Refining a minibinder against a UspA domain protein

The target is a UspA domain-containing protein from an unclassified Chloroflexota bacterium, and the sequence used here may be a single domain of it. Its site combines a helical face, where hydrophobic side chains lie beside acidic ones, with nearby loops and a further hydrophobic patch.

Target sequence: MNTILCTTRGGEASYPNQDRAIQLAKEQGSPLVFLHVINIEFLDRIASPVLVDIESELKHLGEFVLAMAQERAEDAGVQVHTVCKSGDLKQALLEVIQEFNIHTLVLGSPAGDTASTTQPYLQSLIQTIMERTGVEVVVVHNGEVVEHYSPV

Starting minibinder, 89 residues: SEVEELARSASPEKELVEILKKAVEEEEDPEEIIRLALRQMRSLRKLVKKAKEAKNSKFKKEFFKLYREVYELLIDVLIKRFGFEFEDF

Folding the sequences together gives this model.
């Protein structure tokens, strides 16, 4: 079964990318997995009790983000699962790809002020994920496919 | 009614978000900002849940928008004041 994985932060800004992933799932007759990743483990200035409170509320937000994404996929007639992970994005992707036997990964393209610092990271991430898992990678920006990486 | 209860909450929640935005812009005590943001996120989360249970799409969208705004302010403080690295893909 060819399952599609899409990362999402939630909110209206993420809807065009979610919609592209939903469209791909519909076209292929494939299940869809939405992944939300929370990473606050590397904070170096926050006291431990405050960090736990921050992580707890970010997990609640993530659950809500995923519930809304799930509703949108279900409304479109797509079989959908949601996963919330905390920790490193690369590791979370590897875990979910293996767990759900993912064949296609949909990622958002960085934009704005962070693009110049995150674009090399995005390219390195794609290379590592493809080498380790063999998944196809589709990069989307504002709902449009801007790059496509097919496995050999 | 449920609609009236949700409507009574909308303006106070918007006002609190604006207070928090100003605190972030003026670089007030970041731990205080974090505490206020977390408290408001809990309040907004309950309102979104109530609107969802009431099947009121308008208030669900409105309160979730505010909830997301507070989240973005919290992340901004974590990045700028505490060195949090955030990967947005």
């Amino acid at each position: 079964m060819n399952t599609i994985l899409c990362t999402t932060r939630g909110g209206e800004a993420s809807y065009p990318n979610q919609d592209r992933a939903i469209q791909l799932a519909k076209e292929q007759g494939s299940p869809l997995v939405f992944l939300h990743v929370i990473n606050i483990e590397f904070l170096d200035r926050i006291a431990s009790p405050v960090l736990v409170d921050i992580e707890s509320e970010l997990k609640h937000l993530g659950e809500f983000v995923l519930a809304m994404a799930q509703e949108r996929a279900e409304d479109a007639g797509v079989q959908v699962h949601t996963v919330c992970k905390s920790g490193d994005l690369k590791q979370a992707l590897l875990e979910v790809i293996q767990e759900f036997n993912i064949h296609t990964l949909v990622l958002g393209s960085p934009a704005g002020d962070t693009a110049s610092t995150t674009q090399p990271y995005l390219q390195s991430l794609i290379q590592t994920i493809m080498e380790r898992t063999g998944v196809e990678v589709v990069v989307v920006h504002n709902g449009e496919v801007v790059e496509h990486y097919s496995p050999v | 009614s449920e609609v009236e209860e949700l409507a009574r909450s909308a303006s106070p929640e918007k006002e609190l978000v604006e207070i928090l935005k100003k605190a972030v812009e003026e670089e007030e005590d970041p731990e205080e900002i974090i505490r206020l943001a977390l408290r408001q996120m809990r309040s907004l989360r309950k309102l979104v849940k109530k609107a969802k249970e009431a099947k009121n799409s308008k208030f669900k969208k409105e309160f979730f928008k505010l909830y997301r705004e507070v989240y973005e302010l919290l992340i901004d403080v974590l990045i700028k004041r505490f060195g949090f690295e955030f990967e947005d893909f």

Every structure and outcome here is computed by a prediction model, with nothing measured.

At the start, binder helices 3 and 4 lie against the target helix carrying Ile54, Glu57, Leu61 and Phe64, while the binder's tail reaches target Arg9 and Tyr121. Each design makes one swap in the incumbent, the best design so far.

With isoleucine in place of Lys49, in binder helix 3, the prediction is about level. Lysine only grazes target Phe64, whereas isoleucine rests against it, but the added hydrophobic contact brings no net gain and the swap is not kept.

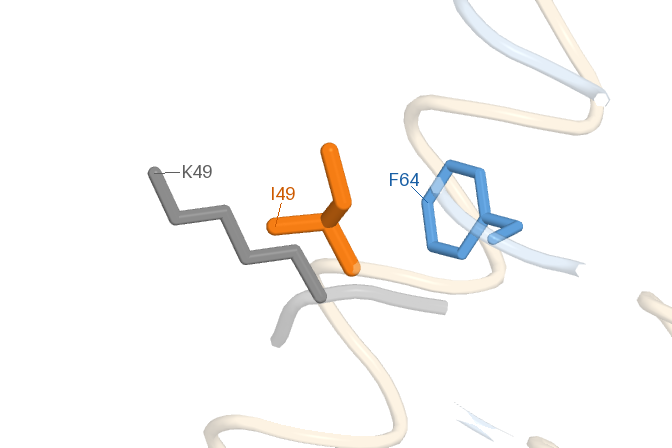
Isoleucine (orange) in place of binder Lys49 (gray), beside target Phe64 (blue). Throughout, dashed lines are the polar contacts of just the one model drawn; a bond that most other predictions lack is treated as absent in the text.

Glutamate in place of Asp88, in the binder's tail, leaves the modelled interaction much the same. Both acids lie against target Arg9 and form a salt bridge with it, so the pairing seems to tolerate an extra methylene group.

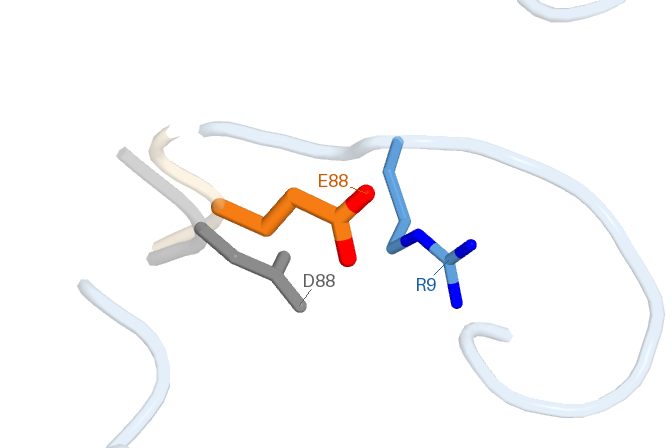
Glutamate in place of binder Asp88, with target Arg9.

Arginine in place of Met41, in binder helix 3, comes out far behind in the prediction. Methionine only brushes target Glu57. Arginine might seem a natural partner for that acid, yet the design has no reliable placement on the target, so there are no new contacts to interpret.

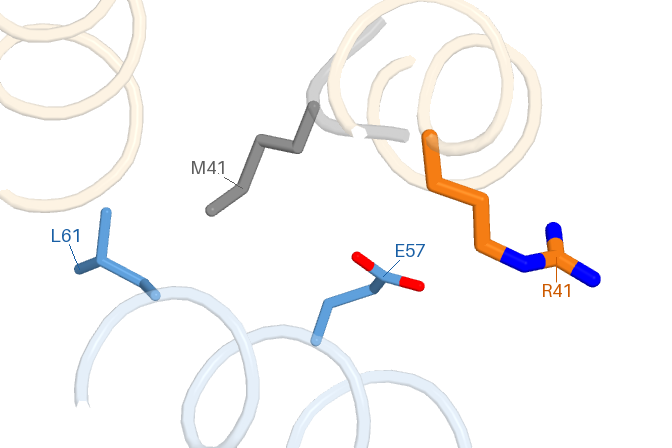
Arginine in place of binder Met41, laid onto the incumbent's pose, with target Glu57 and Leu61.

With lysine in place of binder Met41, the modelled interaction also gets much weaker, and the binding arrangement is again uncertain. Possibly this position is too enclosed to accept a charge, despite the acid nearby.

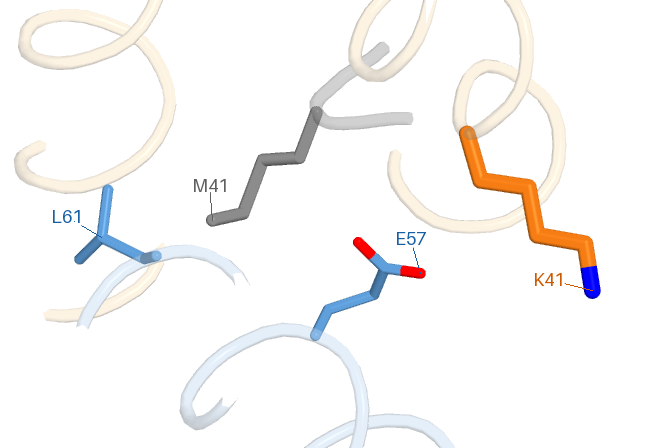
Lysine in place of binder Met41, overlaid on the incumbent's pose, with target Glu57 and Leu61.

Valine in place of Phe86, in the binder's tail, makes little difference to the prediction. The ring leans on target Arg9, while valine finds no lasting partner, and binder Arg42 also loses its packing against target Glu57. The ring appears dispensable.

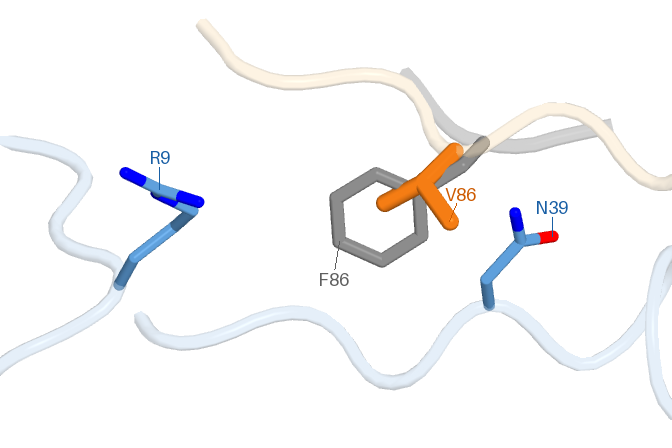
Valine in place of binder Phe86, with target Arg9 and Asn39.

The design with leucine in place of Phe82, at the end of binder helix 4, roughly ties in the prediction. Packing against target Arg45 and Ile46 gives way to a backbone hydrogen bond with that arginine. Binder Phe84 picks up target Ile46, which may compensate.

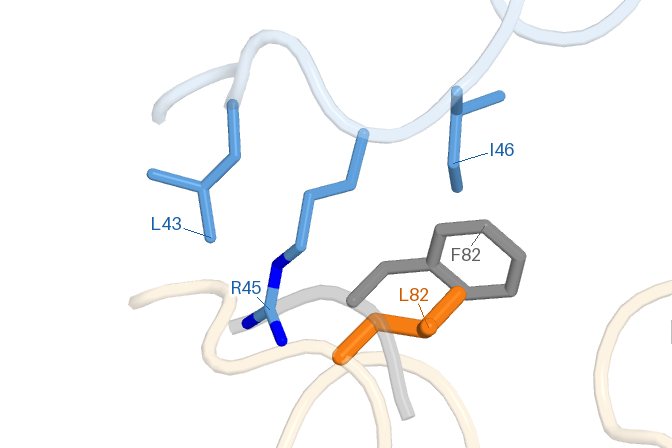
Leucine in place of binder Phe82, with target Leu43, Arg45 and Ile46.

Alanine in place of Val48, in binder helix 3, weakens the modelled interaction. Valine sits against target Phe64, and the shorter alanine makes no steady contact. Lost hydrophobic cover is a likely cause, although salt bridges shift too: binder Arg42 gains them with target Asp53 and Glu57, while binder Glu72 loses its link to target Arg9.

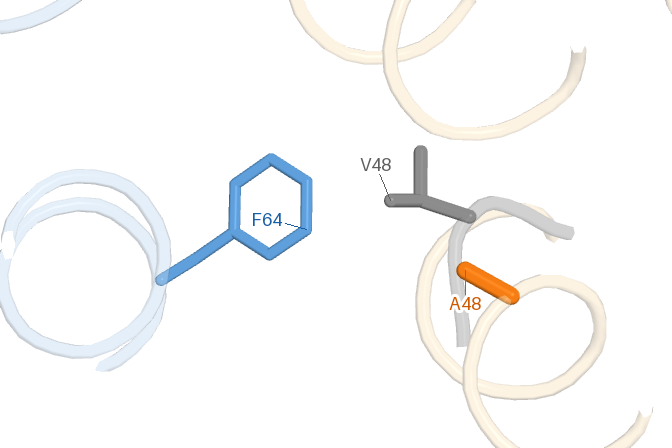
Alanine in place of binder Val48, with target Phe64.

With histidine in place of Leu38, also in binder helix 3, the design comes out behind in the prediction. Leucine fits against target Asp53, Ile54 and Glu57. Histidine hydrogen-bonds to the backbone of target Val50 but gives up Glu57, and its polar ring may suit the neighbouring Ile54 less well.

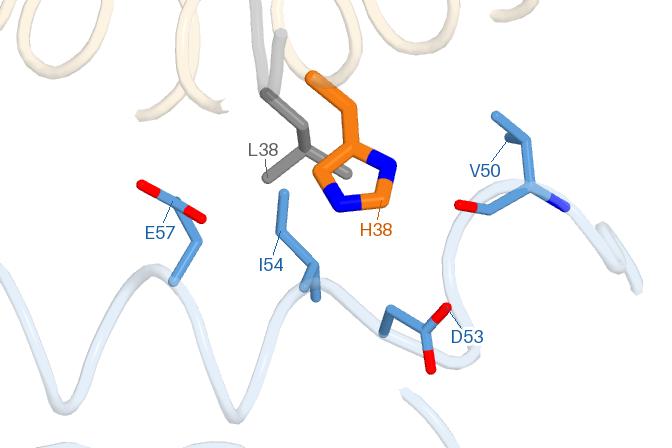
Histidine in place of binder Leu38, with target Val50, Asp53, Ile54 and Glu57.

Proline in place of Arg81, late in binder helix 4, makes the modelled interaction weaker. The arginine has a backbone hydrogen bond with target Arg45, whereas the proline design cannot be placed with confidence. Proline lacks an amide hydrogen and restricts the backbone, so it may distort the end of the helix.

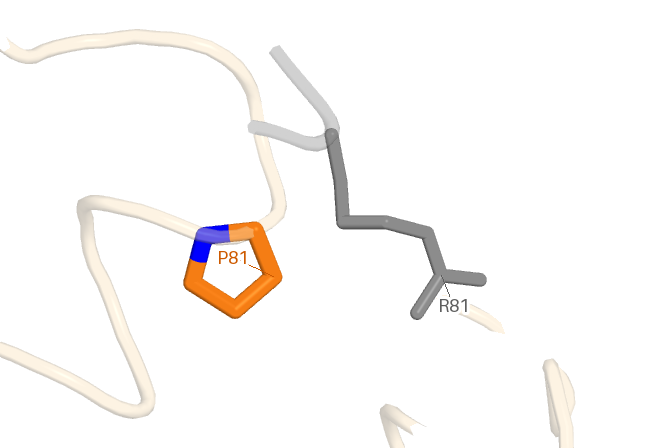
Proline in place of binder Arg81, laid onto the incumbent's pose, with no target residue near enough to draw.

Tyrosine in place of Phe89, at the tip of the binder's tail, holds level in the prediction. It keeps the backbone hydrogen bond to target Thr7 and the packing with target Leu89, Pro110 and Leu122. A new hydrogen bond to target Gln119 may offset lost contact with target Tyr121.

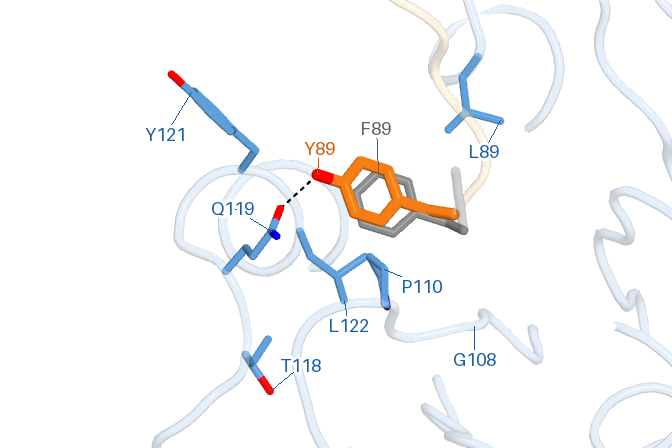
Tyrosine in place of binder Phe89, with target residues including Leu89, Pro110, Gln119, Tyr121 and Leu122.

With lysine in place of binder Arg81, the modelled interaction is essentially unchanged. The backbone hydrogen bond to target Arg45 disappears at no evident cost, which suggests that proline's penalty comes from backbone shape more than from losing this bond.

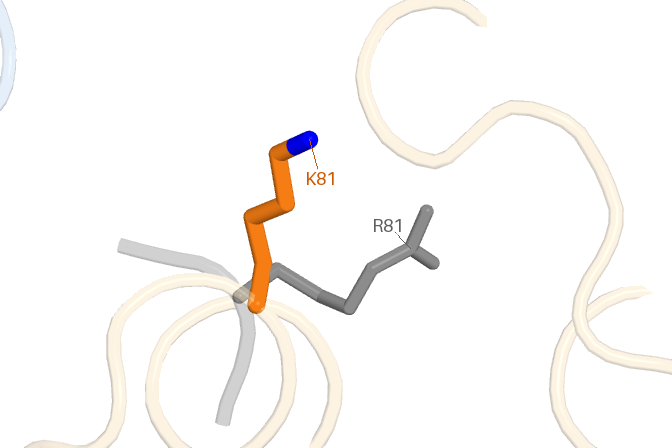
Lysine in place of binder Arg81, with no target residue close enough to show.

Leucine in place of Arg42, in binder helix 3, falls behind in the prediction. Arginine lies along target Glu57, which leucine scarcely reaches. A long, positive side chain probably suits this acidic stretch better than a hydrophobic one.

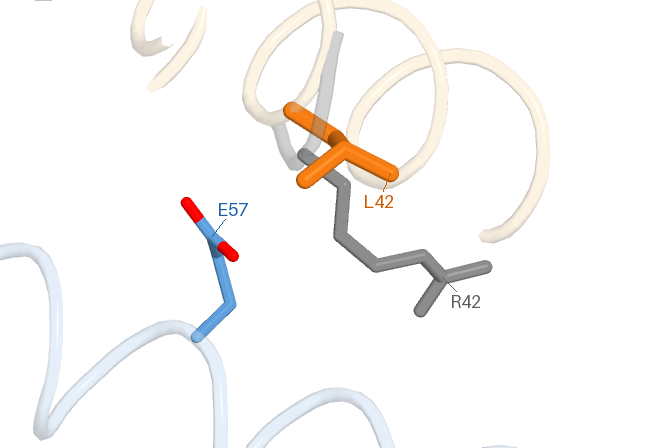
Leucine in place of binder Arg42, with target Glu57.

Tyrosine in place of binder Met41 comes out far behind in the prediction. Methionine's light touch on target Glu57 cannot explain so large a loss, and the new design has no dependable pose. Since tyrosine is neutral, charge alone cannot account for all three swaps here. The position may need a slim, nonpolar side chain.

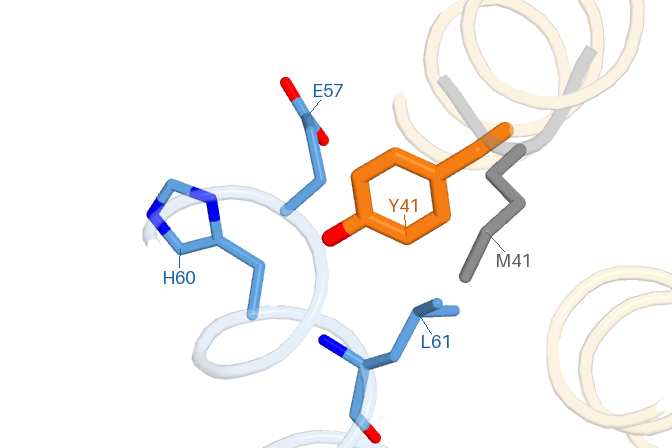
Tyrosine in place of binder Met41, with target Glu57, His60 and Leu61.

Methionine in place of binder Phe82 leaves the prediction about where it stands. It only skims target Arg45 and lets go of target Ile46, while binder Phe84 gains contact with target Phe42 and Ile46. As with leucine, the neighbouring ring seems to cover the loss.

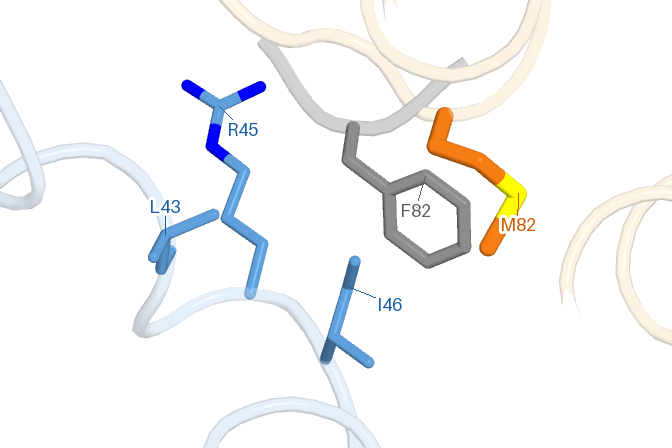
Methionine in place of binder Phe82, with target Leu43, Arg45 and Ile46.

With aspartate in place of Tyr67, in binder helix 4, the modelled interaction gets weaker. Tyrosine presses against target Leu61 and Phe64 and hydrogen-bonds to that leucine's backbone. Aspartate hardly reaches either, and its charge is probably unwelcome on this hydrophobic surface. The starting design remains the incumbent.

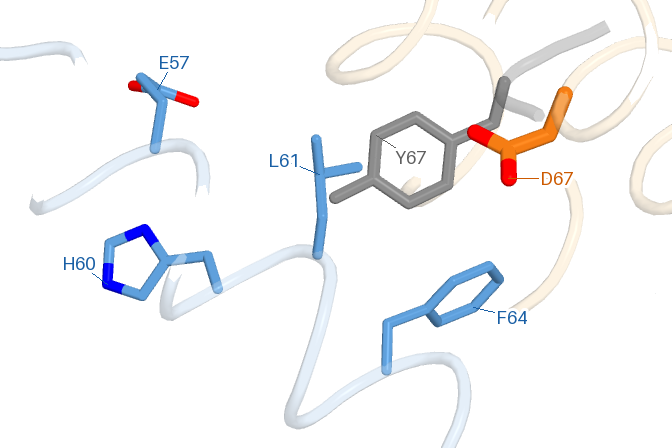
Aspartate in place of binder Tyr67, with target Glu57, His60, Leu61 and Phe64.

Isoleucine in place of Arg68, in binder helix 4, comes out ahead in the prediction. The arginine holds a positive charge close to target Arg9, whereas isoleucine settles against target Gly11. Relief of repulsion and a close fit over the glycine plausibly both help. Binder Arg35, Lys60 and Phe64 also gain contact with target Val50, Met68 and Val65, respectively. This design becomes the incumbent.

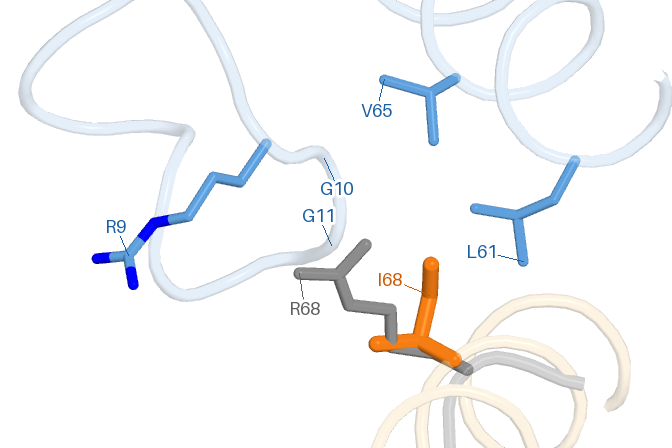
Isoleucine in place of binder Arg68, with target Arg9, Gly10, Gly11, Leu61 and Val65.

On that background, leucine in place of Phe64, in binder helix 4, makes the modelled interaction much weaker. Leucine still meets the target's own Phe64 and Met68 but loses target Val65, and binder Lys60 parts from target Met68. The broad aromatic ring seems necessary to span this patch, and phenylalanine stays.

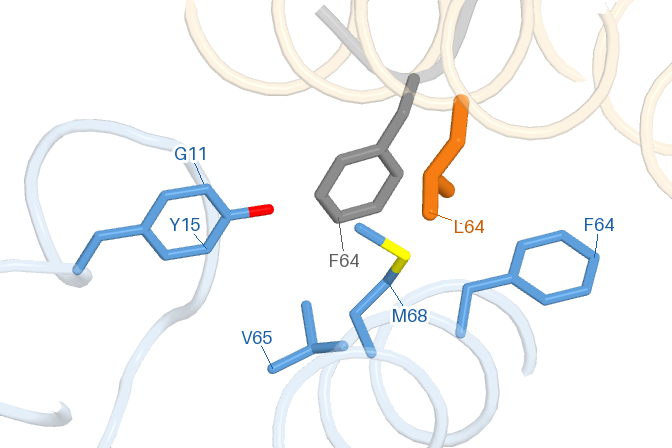
Leucine in place of binder Phe64, with target Gly11, Tyr15, Phe64, Val65 and Met68.

With tyrosine in place of Leu73, in binder helix 4, the modelled interaction gets stronger, and the swap is kept. Neither residue has a steady target contact, so direct contacts do not explain the gain. Elsewhere, binder Glu31 reaches target Ser48 and binder Met41 shifts from target Leu61 to Glu57, perhaps because the binder's helices settle differently.

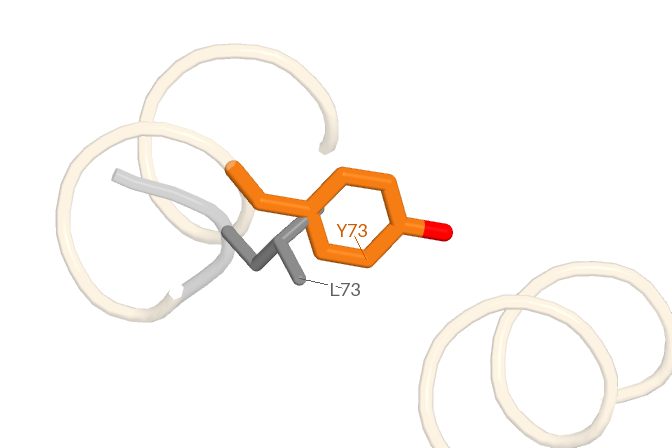
Tyrosine in place of binder Leu73, with no target residue near enough to draw.

The best design overall carries isoleucine in place of Arg68 and tyrosine in place of Leu73. It comes out far ahead of the start in the prediction, with a confidently modelled interface.

Final sequence: SEVEELARSASPEKELVEILKKAVEEEEDPEEIIRLALRQMRSLRKLVKKAKEAKNSKFKKEFFKLYIEVYEYLIDVLIKRFGFEFEDF

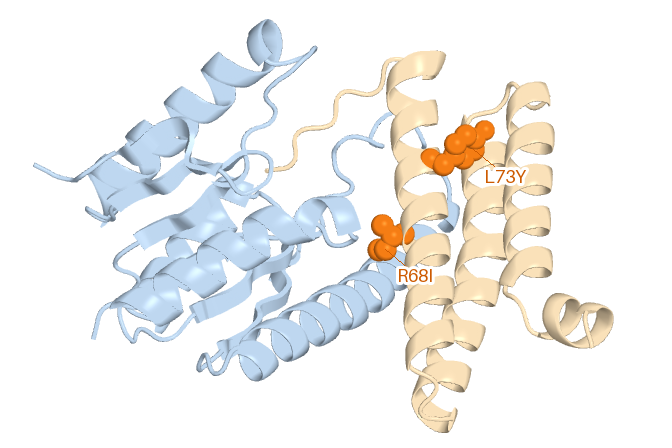
The final complex, with the target pale blue, the binder pale orange, and the changed side chains, Ile68 and Tyr73, as orange spheres.

The predictions favor a hydrophobic binder face over target Leu61, Phe64, Val65 and Met68, with aromatic rings at binder positions 64 and 67 and valine's bulk at 48. Beside target Arg9 and Gly11, they favor nonpolar isoleucine over a positive charge at binder position 68. Along the stretch from target Asp53 to Glu57, the binder does best with leucine at 38, methionine at 41 and arginine at 42. Tyrosine at 73 appears to help indirectly.

In the final model, binder Tyr71 covers target Leu58 and Leu61, and binder Phe84 covers the loop around target Phe42, though neither is tested by a swap. Either phenylalanine or tyrosine at binder position 89 serves the patch around target Pro110, and positions 49, 82, 86 and 88 tolerate the swaps tried. In the binder, the predictions argue most strongly against a positive charge or tyrosine at 41 and a trimmed side chain at 64, and also against histidine at 38, leucine at 42, alanine at 48, aspartate at 67 and proline at 81.